Q: The target is 2-dehydro-3-deoxyphosphogluconate aldolase from Bacillales: MPNVLNTLHQSKVIAIIRGIELTQAPPLFEALAAGGIQLAEVTLNTPNALQIIDHMREKYDGRMIIGAGTVLNASKAVEAIHAGAEFLISPNVDQGMIETALAHQVTPMPGAMTPTEIVQAMNYGAPIVKLFPCSSLGPSYLKELRGPLNELNILAVGGITKENAPSYLQAGASSVGIGGNLVALHEIQQGNYSAITTYAEQLMAAVHAVNFQTF

The starting binder is a nanobody, numbered sequentially along its chain: EVQLVESGGGVVQPGGSLRLSCAASGFTLSSNFNYWYRQAAGIERELIASITQDGNIRYVDSVKGRFTISRDNSENTMYLQMNSLRAEDTGLYYCASLSQRRRRSRRRPLYWGQGTLVTVSS

Predicted starting complex, target first:
């Protein structure tokens, strides 16, 4: 089976899906896949999130890695794992979530803002840490963080766009998570899934151009 | 047939003790991750204690030091020893068991017992 971390390292992008309806999931996932997205998280505060994860895991097995987001604690981790989530993302560092995920061979990606929180997540065994919210922190914060924590595996999240994703990768993020700028609820509500595919294509092109420049 | 059956609930005064049992059939508890949940009236079910297949144990803060989870692999049974009970511990107690991932699995089965009622009142 593909390793979640290996696929994320190659793809550089996680699509963050929040606030869609169950019936919108199939066309959304198809649009994202067509645009080259290989990893998607469904936030647990999305209506019917566990059903979306279950159904999309069946439909997109082998085409997309599907995880859960907003997994705040061990109880929510158990629910997400039962539904078939392949990775668990949270805005916080919760020991129960991280250890539950690791015990089930599901990849935890806890969110943190400060060096203390990041080191704590690593000490619990997290193989990657979500730096959140990047809209408030910026790429220069990430670059400075990399000084003392130079071997850290960082997923940059918060305010990421196709235009600024390269800056976060250059600043030392291994990957980026992109929500409403990619998974645009306005476009979904109008049935305009082609706009989502186009944005994903442009995003993936921008991200992969950085890979060529940095080898 | 997969089954989890809780027992040992009852009425007890504050400060008292109860021991809950969760007997499994149709699968081996020690192959899974096992949990105790509690549900008070009007509240979502809360995970309160867990034990992994390797015997690693965790508790939520509200029960730490008062409750002890254990597993008897020869009897395929999990226990919750509840000491120093408080009115706030009143609720329906469930055991649950989450299967380990096999080779390739879209879903990991999650089994539930039917619950045993604990009432702490003076």
């Amino acid at each position: 089976m593909p390793n979640v971390l290996n696929t994320l390292h190659q793809s550089k992008v996680i699509a963050i899906i929040r606030g869609i309806e169950l019936t919108q999931a199939p066309p959304l996932f198809e649009a994202l896949a067509a645009g080259g997205i290989q990893l998607a998280e469904v936030t647990l505060n999305t209506p019917n999130a566990l059903q979306i994860i279950d159904h999309m895991r069946e439909k997109y097995d082998g085409r997309m890695i599907i995880g859960a987001g907003t997994v705040l604690n061990a109880s929510k981790a158990v629910e997400a794992i039962h539904a078939g989530a392949e990775f668990l993302i949270s805005p916080n560092v919760d020991q129960g979530m991280i250890e539950t995920a690791l015990a089930h061979q599901v990849t935890p990606m806890p969110g943190a803002m400060t060096p203390t929180e990041i080191v704590q997540a690593m000490n619990y065994g997290a193989p990657i840490v979500k730096l959140f919210p990047c809209s408030s922190l910026g790429p220069s914060y990430l670059k400075e963080l990399r000084g003392p924590l130079n071997e850290l595996n960082i997923l940059a999240v918060g305010g990421i766009t196709k235009e600024n994703a390269p800056s976060y990768l250059q600043a030392g993020a291994s990957s980026v998570g992109i929500g409403g700028n990619l998974v645009a609820l306005h476009e979904i509500q109008q049935g305009n899934y082609s706009a989502i595919t186009t944005y994903a294509e442009q995003l993936m092109a921008a991200v992969h151009a950085v890979n060529f420049q940095t080898f | 047939e997969v089954q989890l059956v809780e027992s040992g609930g009852g009425v007890v005064q504050p400060g008292g003790s109860l021991r809950l049992s969760c007997a499994a059939s149709g699968f081996t508890l020690s192959s899974n991750f096992n949990y105790w949940y509690r549900q008070a009236a009007g509240i979502e079910r809360e995970l309160i204690a867990s034990i992994t297949q390797d015997g690693n144990i965790r508790y939520v803060d509200s029960v730490k030091g008062r409750f002890t989870i254990s597993r008897d692999n020869s009897e395929n049974t999990m226990y919750l020893q509840m000491n120093s009970l408080r009115a706030e511990d009143t609720g329906l107690y469930y055991c649950a068991s989450l299967s380990q991932r096999r080779r390739r699995s879209r879903r990991r089965p999650l089994y539930w017992g039917q619950g045993t009622l604990v009432t702490v009142s003076s």

Where do they meet?

A: Mainly on target helices bearing Ala74, Val78, Ile81, His82, Ala103 and His104. The binder covers these with Phe33 and Tyr35 of CDR1, framework Leu47, and Leu98, Arg108 and Leu110 of CDR3. Its Arg58 and Arg107 form salt bridges with target Glu99 and Asp54, respectively. All structures and binding outcomes here come from calculation, not experiment.

Q: What does R104Y do in CDR3?

A: Predicted affinity is about the same, so the starting design remains the incumbent. Neither arginine nor tyrosine keeps steady contact with the target here.

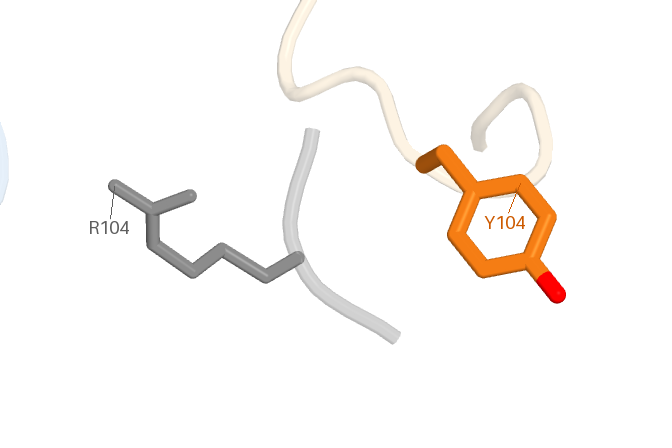
R104Y, with the old binder laid onto the new pose, shows the old side chain in gray and the new in orange, with no target residue (otherwise blue) close enough to draw. Here and below, any dashes link polar atoms that lie close in one sampled model; the text counts only contacts that most of the models share.

Q: And R106S/R107E/L110H?

A: It is a far poorer predicted binder, with no reliable placement on the target. The original CDR3 residues touch target Arg57, Asp54, Val78 and His82. Glu107 may repel Asp54, but no mutation is isolated.

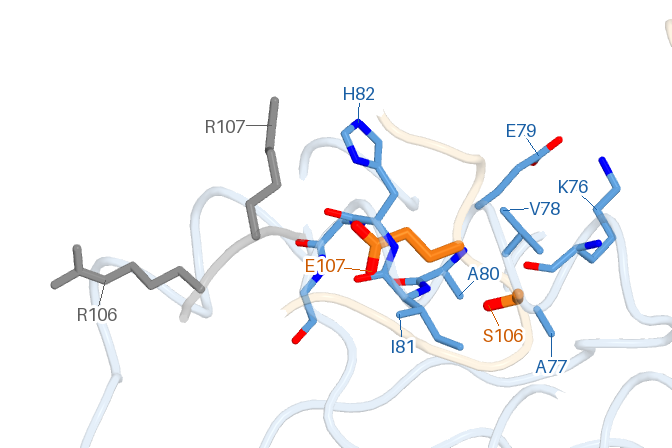
R106S/R107E is laid onto the earlier pose, beside target residues Lys76 through Gly84.

Q: How does L98M fare?

A: Predicted affinity rises, making this the incumbent. In CDR3, Met98 keeps leucine's contacts with target Val78, Ile81 and His82 but leaves His104, against which binder Tyr35 now rests. The flexible, unbranched side chain may fit this largely nonpolar patch more comfortably.

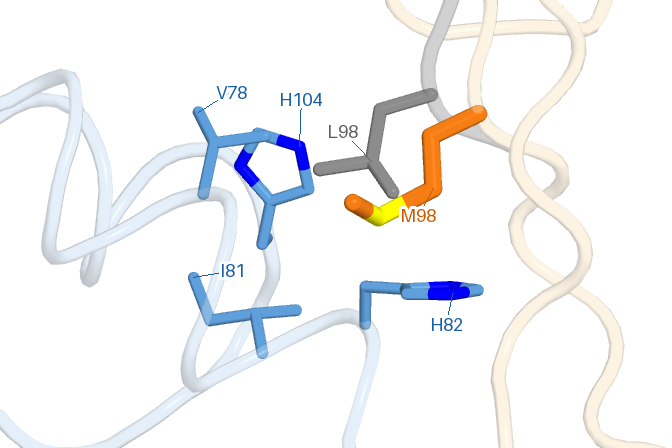
L98M is shown with target Val78, Ile81, His82 and His104.

Q: What about T52N in CDR2?

A: It is expected to hurt. Thr52 grazes target Ala103, whereas asparagine makes no lasting contact, and binder Arg107 comes away from target His82 and Ala83. A more polar side chain may suit this spot less well.

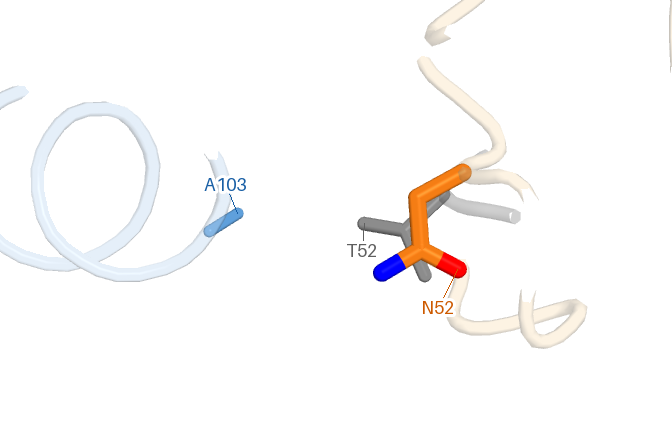
T52N is shown with target Ala103.

Q: And N56R, in the same loop?

A: The calculation has no real preference, so the incumbent stays. Asn56 has no steady partner, and the longer arginine only brushes target Ala103.

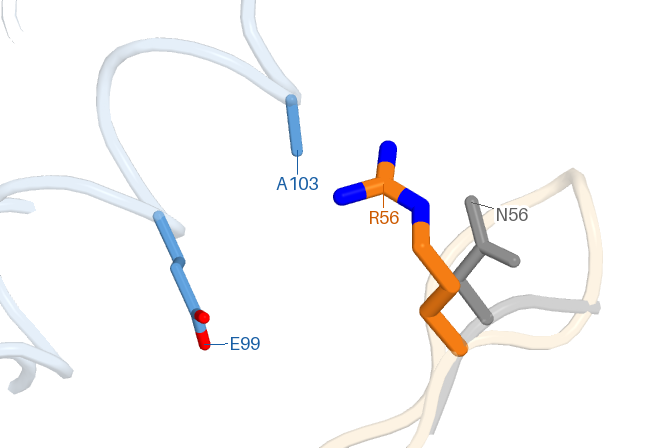
N56R is shown with target Glu99 and Ala103.

Q: What happens with S31N/F33V/R58W?

A: The design is about level by the score and is not kept. Binder position 31 stays out of contact, and Val33 meets target Ala103 and His104 as phenylalanine does. In CDR2, Trp58 keeps a contact with target Gly96 and trades the Glu99 salt bridge for contact with Ala74. Gains and losses may cancel.

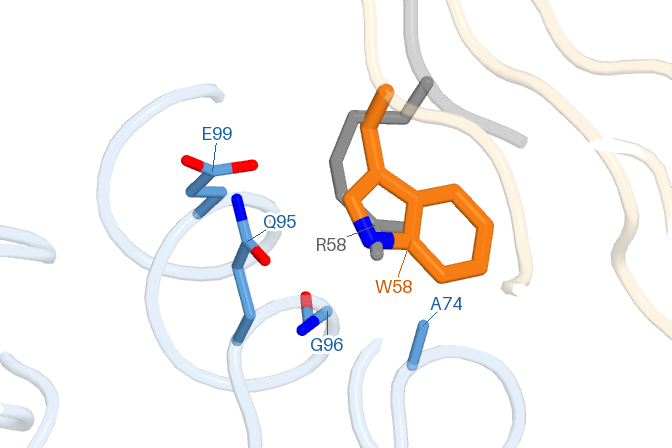
R58W is shown with target Ala74, Gln95, Gly96 and Glu99.

Q: What does Y35F do?

A: Predicted affinity falls sharply, and the binding arrangement becomes uncertain. Tyr35 lies against target Val78 and His104 and hydrogen-bonds to the latter. Phenylalanine lacks only the hydroxyl, suggesting that this bond anchors CDR1.

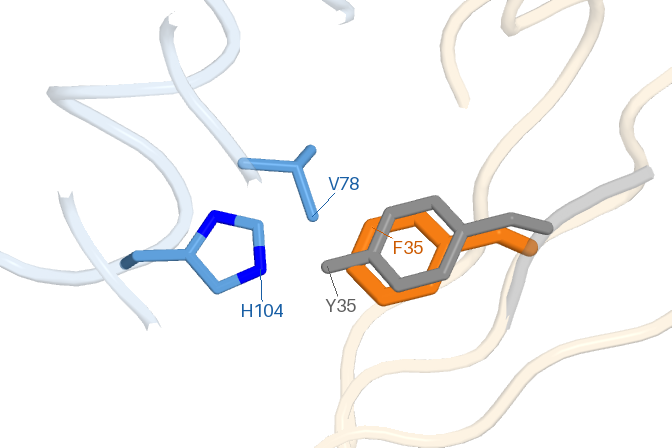
Y35F is shown with target Val78 and His104.

Q: How about F33V/R58W/Q100I?

A: It is superior by the score, and all three mutations join Met98 in the incumbent. Val33 and Trp58 behave as before. In CDR3, Ile100 reaches target Gln105, where glutamine had no steady partner. Target His104 gains contact with binder Met98 and a hydrogen bond from the backbone of binder Ser99. Since F33V/R58W was neutral alongside S31N, Ile100 is the likely contributor, though it is not tested alone.

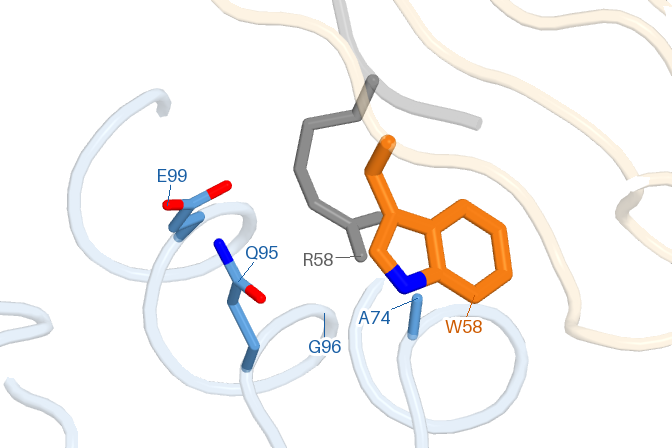
R58W is shown in this design with target Ala74, Gln95, Gly96 and Glu99.

Q: And R108Y?

A: It is strongly disfavored by the calculation. Arg108 lies against target Ile81 and hydrogen-bonds to the His104 backbone. Tyrosine keeps both interactions and adds others with target His82 and Val106, so the contacts do not explain the loss.

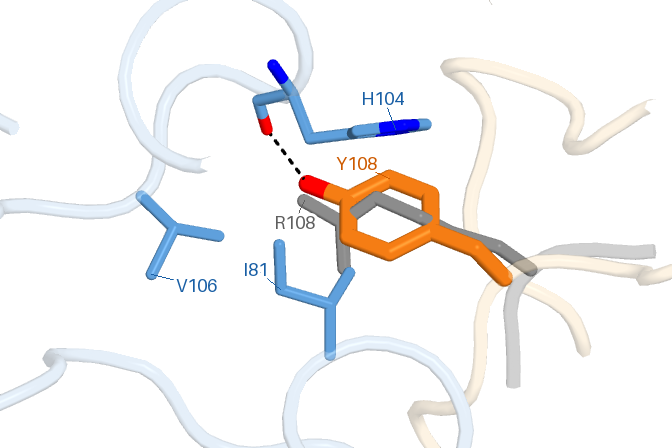
R108Y is shown with target Ile81, His104 and Val106.

Q: What comes of Y35S/M98D/R106Y?

A: It is far inferior by the score, and no dependable pose emerges. The mutations remove the Tyr35 ring beside target His104, put a charge where Met98 meets target Val78 and Ile81, and eliminate the incumbent's salt bridge from Arg106 to target Glu58. The first two are plausible causes, but the effects cannot be separated.

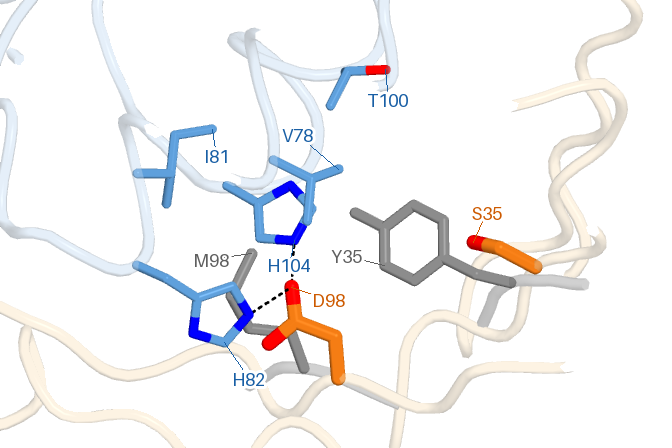
Y35S/M98D is shown with target Val78, Ile81, His82, Thr100 and His104.

Q: What about R106E?

A: It is a better predicted binder and becomes the incumbent. The salt bridge to target Glu58 disappears and Glu106 finds no steady partner, so the contacts do not account for the gain. One possibility is less charge repulsion within the arginine-rich CDR3.

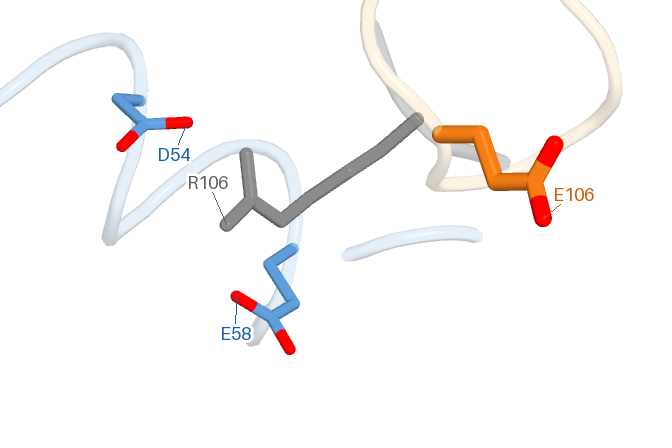
R106E is shown with target Asp54 and Glu58.

Q: How does T28S/T52N/R102K compare?

A: Predicted affinity falls. Position 28 in CDR1 stays out of contact, and position 52 still skims target Ala103. Lys102 avoids Arg102's closeness to the like-charged target Arg57, and binder Arg104 gains a salt bridge to target Glu86. Given its earlier result, T52N may outweigh these apparent benefits.

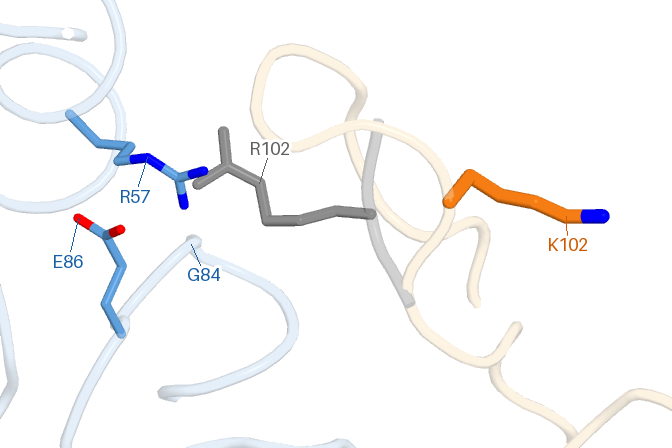
R102K is shown with target Arg57, Gly84 and Glu86.

Q: What does N56R do on this incumbent?

A: Predicted affinity is again essentially unchanged, and the mutation is not kept. Arginine adds only a glancing contact with target Ala103.

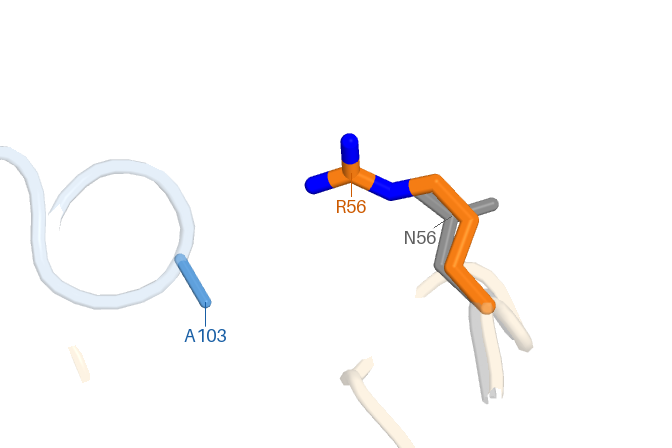
N56R is shown with target Ala103.

Q: And T52N alone on this incumbent?

A: It is disfavored by the calculation. Both residues only graze target Ala103, so the contacts say little. Threonine's branched shape may help support CDR2.

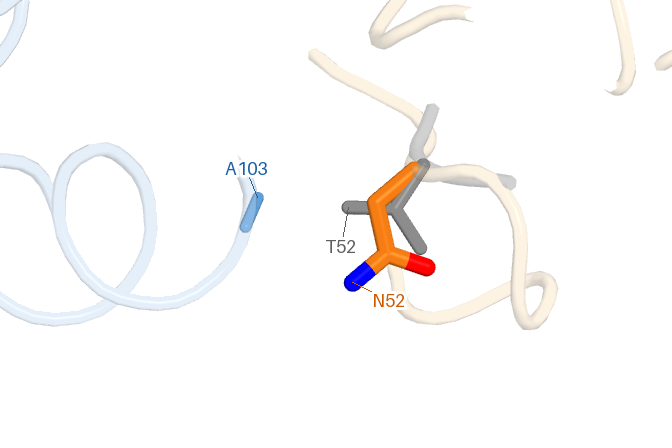
T52N is shown in this design with target Ala103.

Q: What about I100L/R102K/R108L?

A: The combination is expected to hurt. Ile100 sits against target His104 and Gln105, while leucine only skims Ala103 and His104. Leu108 loses the hydrogen bond to the target His104 backbone and loosens contact with Ile81. Lys102 again avoids target Arg57, apparently without offsetting the looser CDR3 fit.

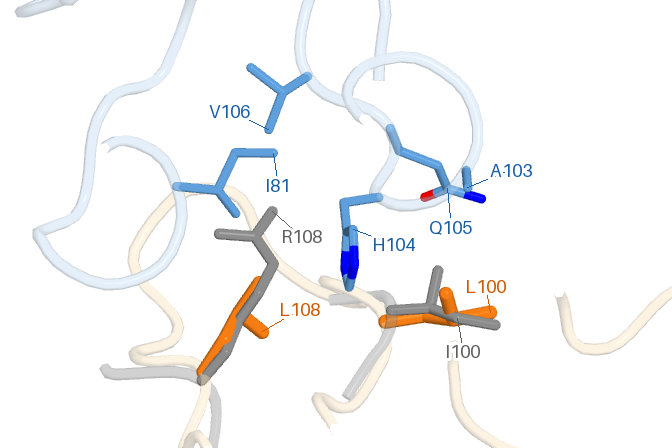
I100L/R108L is shown with target Ile81, Ala103, His104, Gln105 and Val106.

Q: And V33Y/R101H/R108I?

A: It is a much poorer predicted binder. Tyr33 adds a hydrogen bond to the target Ala103 backbone, but His101 loses arginine's bond to target Gln105. Ile108 exchanges the target Ile81 and His104 contacts for a backbone bond to His82. Binder Met98 also leaves target Val78 and Ile81, and Ser99 loses its bond, suggesting a wider CDR3 disturbance that cannot be assigned to one mutation.

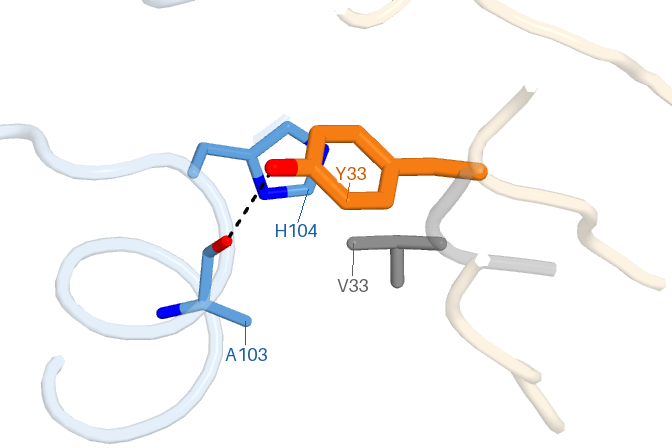
V33Y is shown with target Ala103 and His104.

Q: How does W58S fare?

A: It is inferior by the score. Serine hydrogen-bonds to target Glu99 but gives up tryptophan's contacts with Ala74 and Gly96. Arginine also reaches Gly96, so a large side chain may be what matters here.

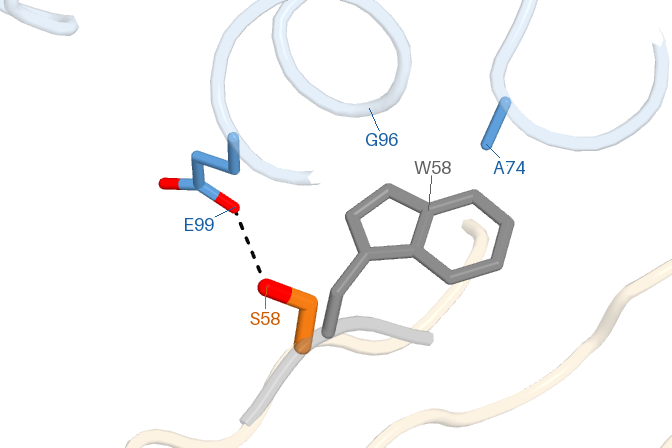
W58S is shown with target Ala74, Gly96 and Glu99.

Q: Which design is best overall?

A: The one carrying F33V/R58W/L98M/Q100I/R106E, a far better predicted binder than the start, with a confidently modelled interface: EVQLVESGGGVVQPGGSLRLSCAASGFTLSSNVNYWYRQAAGIERELIASITQDGNIWYVDSVKGRFTISRDNSENTMYLQMNSLRAEDTGLYYCASMSIRRRRSERRPLYWGQGTLVTVSS

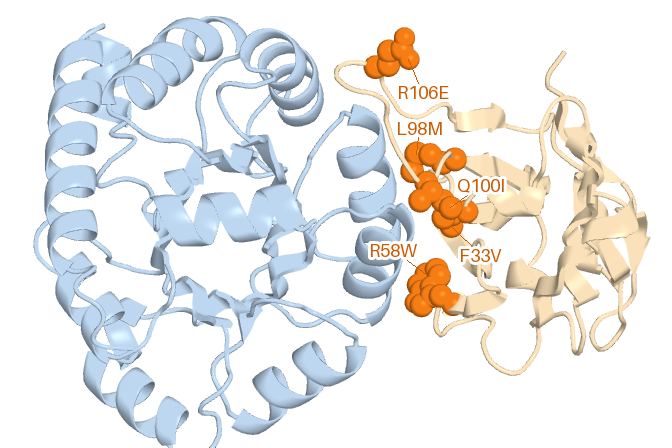
The final complex shows the target in pale blue, the binder in pale orange, and side chains that differ from the start as orange spheres.

Q: What does this target want from a binder?

A: The predictions favor nonpolar cover over target Val78, Ile81 and His82, together with hydrogen bonds to target His104. On the binder, that means flexible, hydrophobic Met98, Tyr35 with its hydroxyl, the Ser99 backbone and Arg108. Around this core, the favored design places Val33 by target Ala103, bulky Trp58 over target Ala74 and Gly96, and Ile100 and Arg101 against target Gln105. It retains Leu47, Leu110 and the Arg107 salt bridge to target Asp54.

The predictions also prefer threonine to asparagine at binder position 52 and glutamate to arginine at 106, while N56R and R104Y make little difference. They argue against removing the Tyr35 hydroxyl, shrinking Trp58 to serine or replacing Arg108. Acidic residues at 98 and 107 look risky too, though they appear only in combinations. Extra contacts alone are a poor guide to predicted affinity: R108Y adds them and is disfavored, whereas R106E gives up a salt bridge and is favored.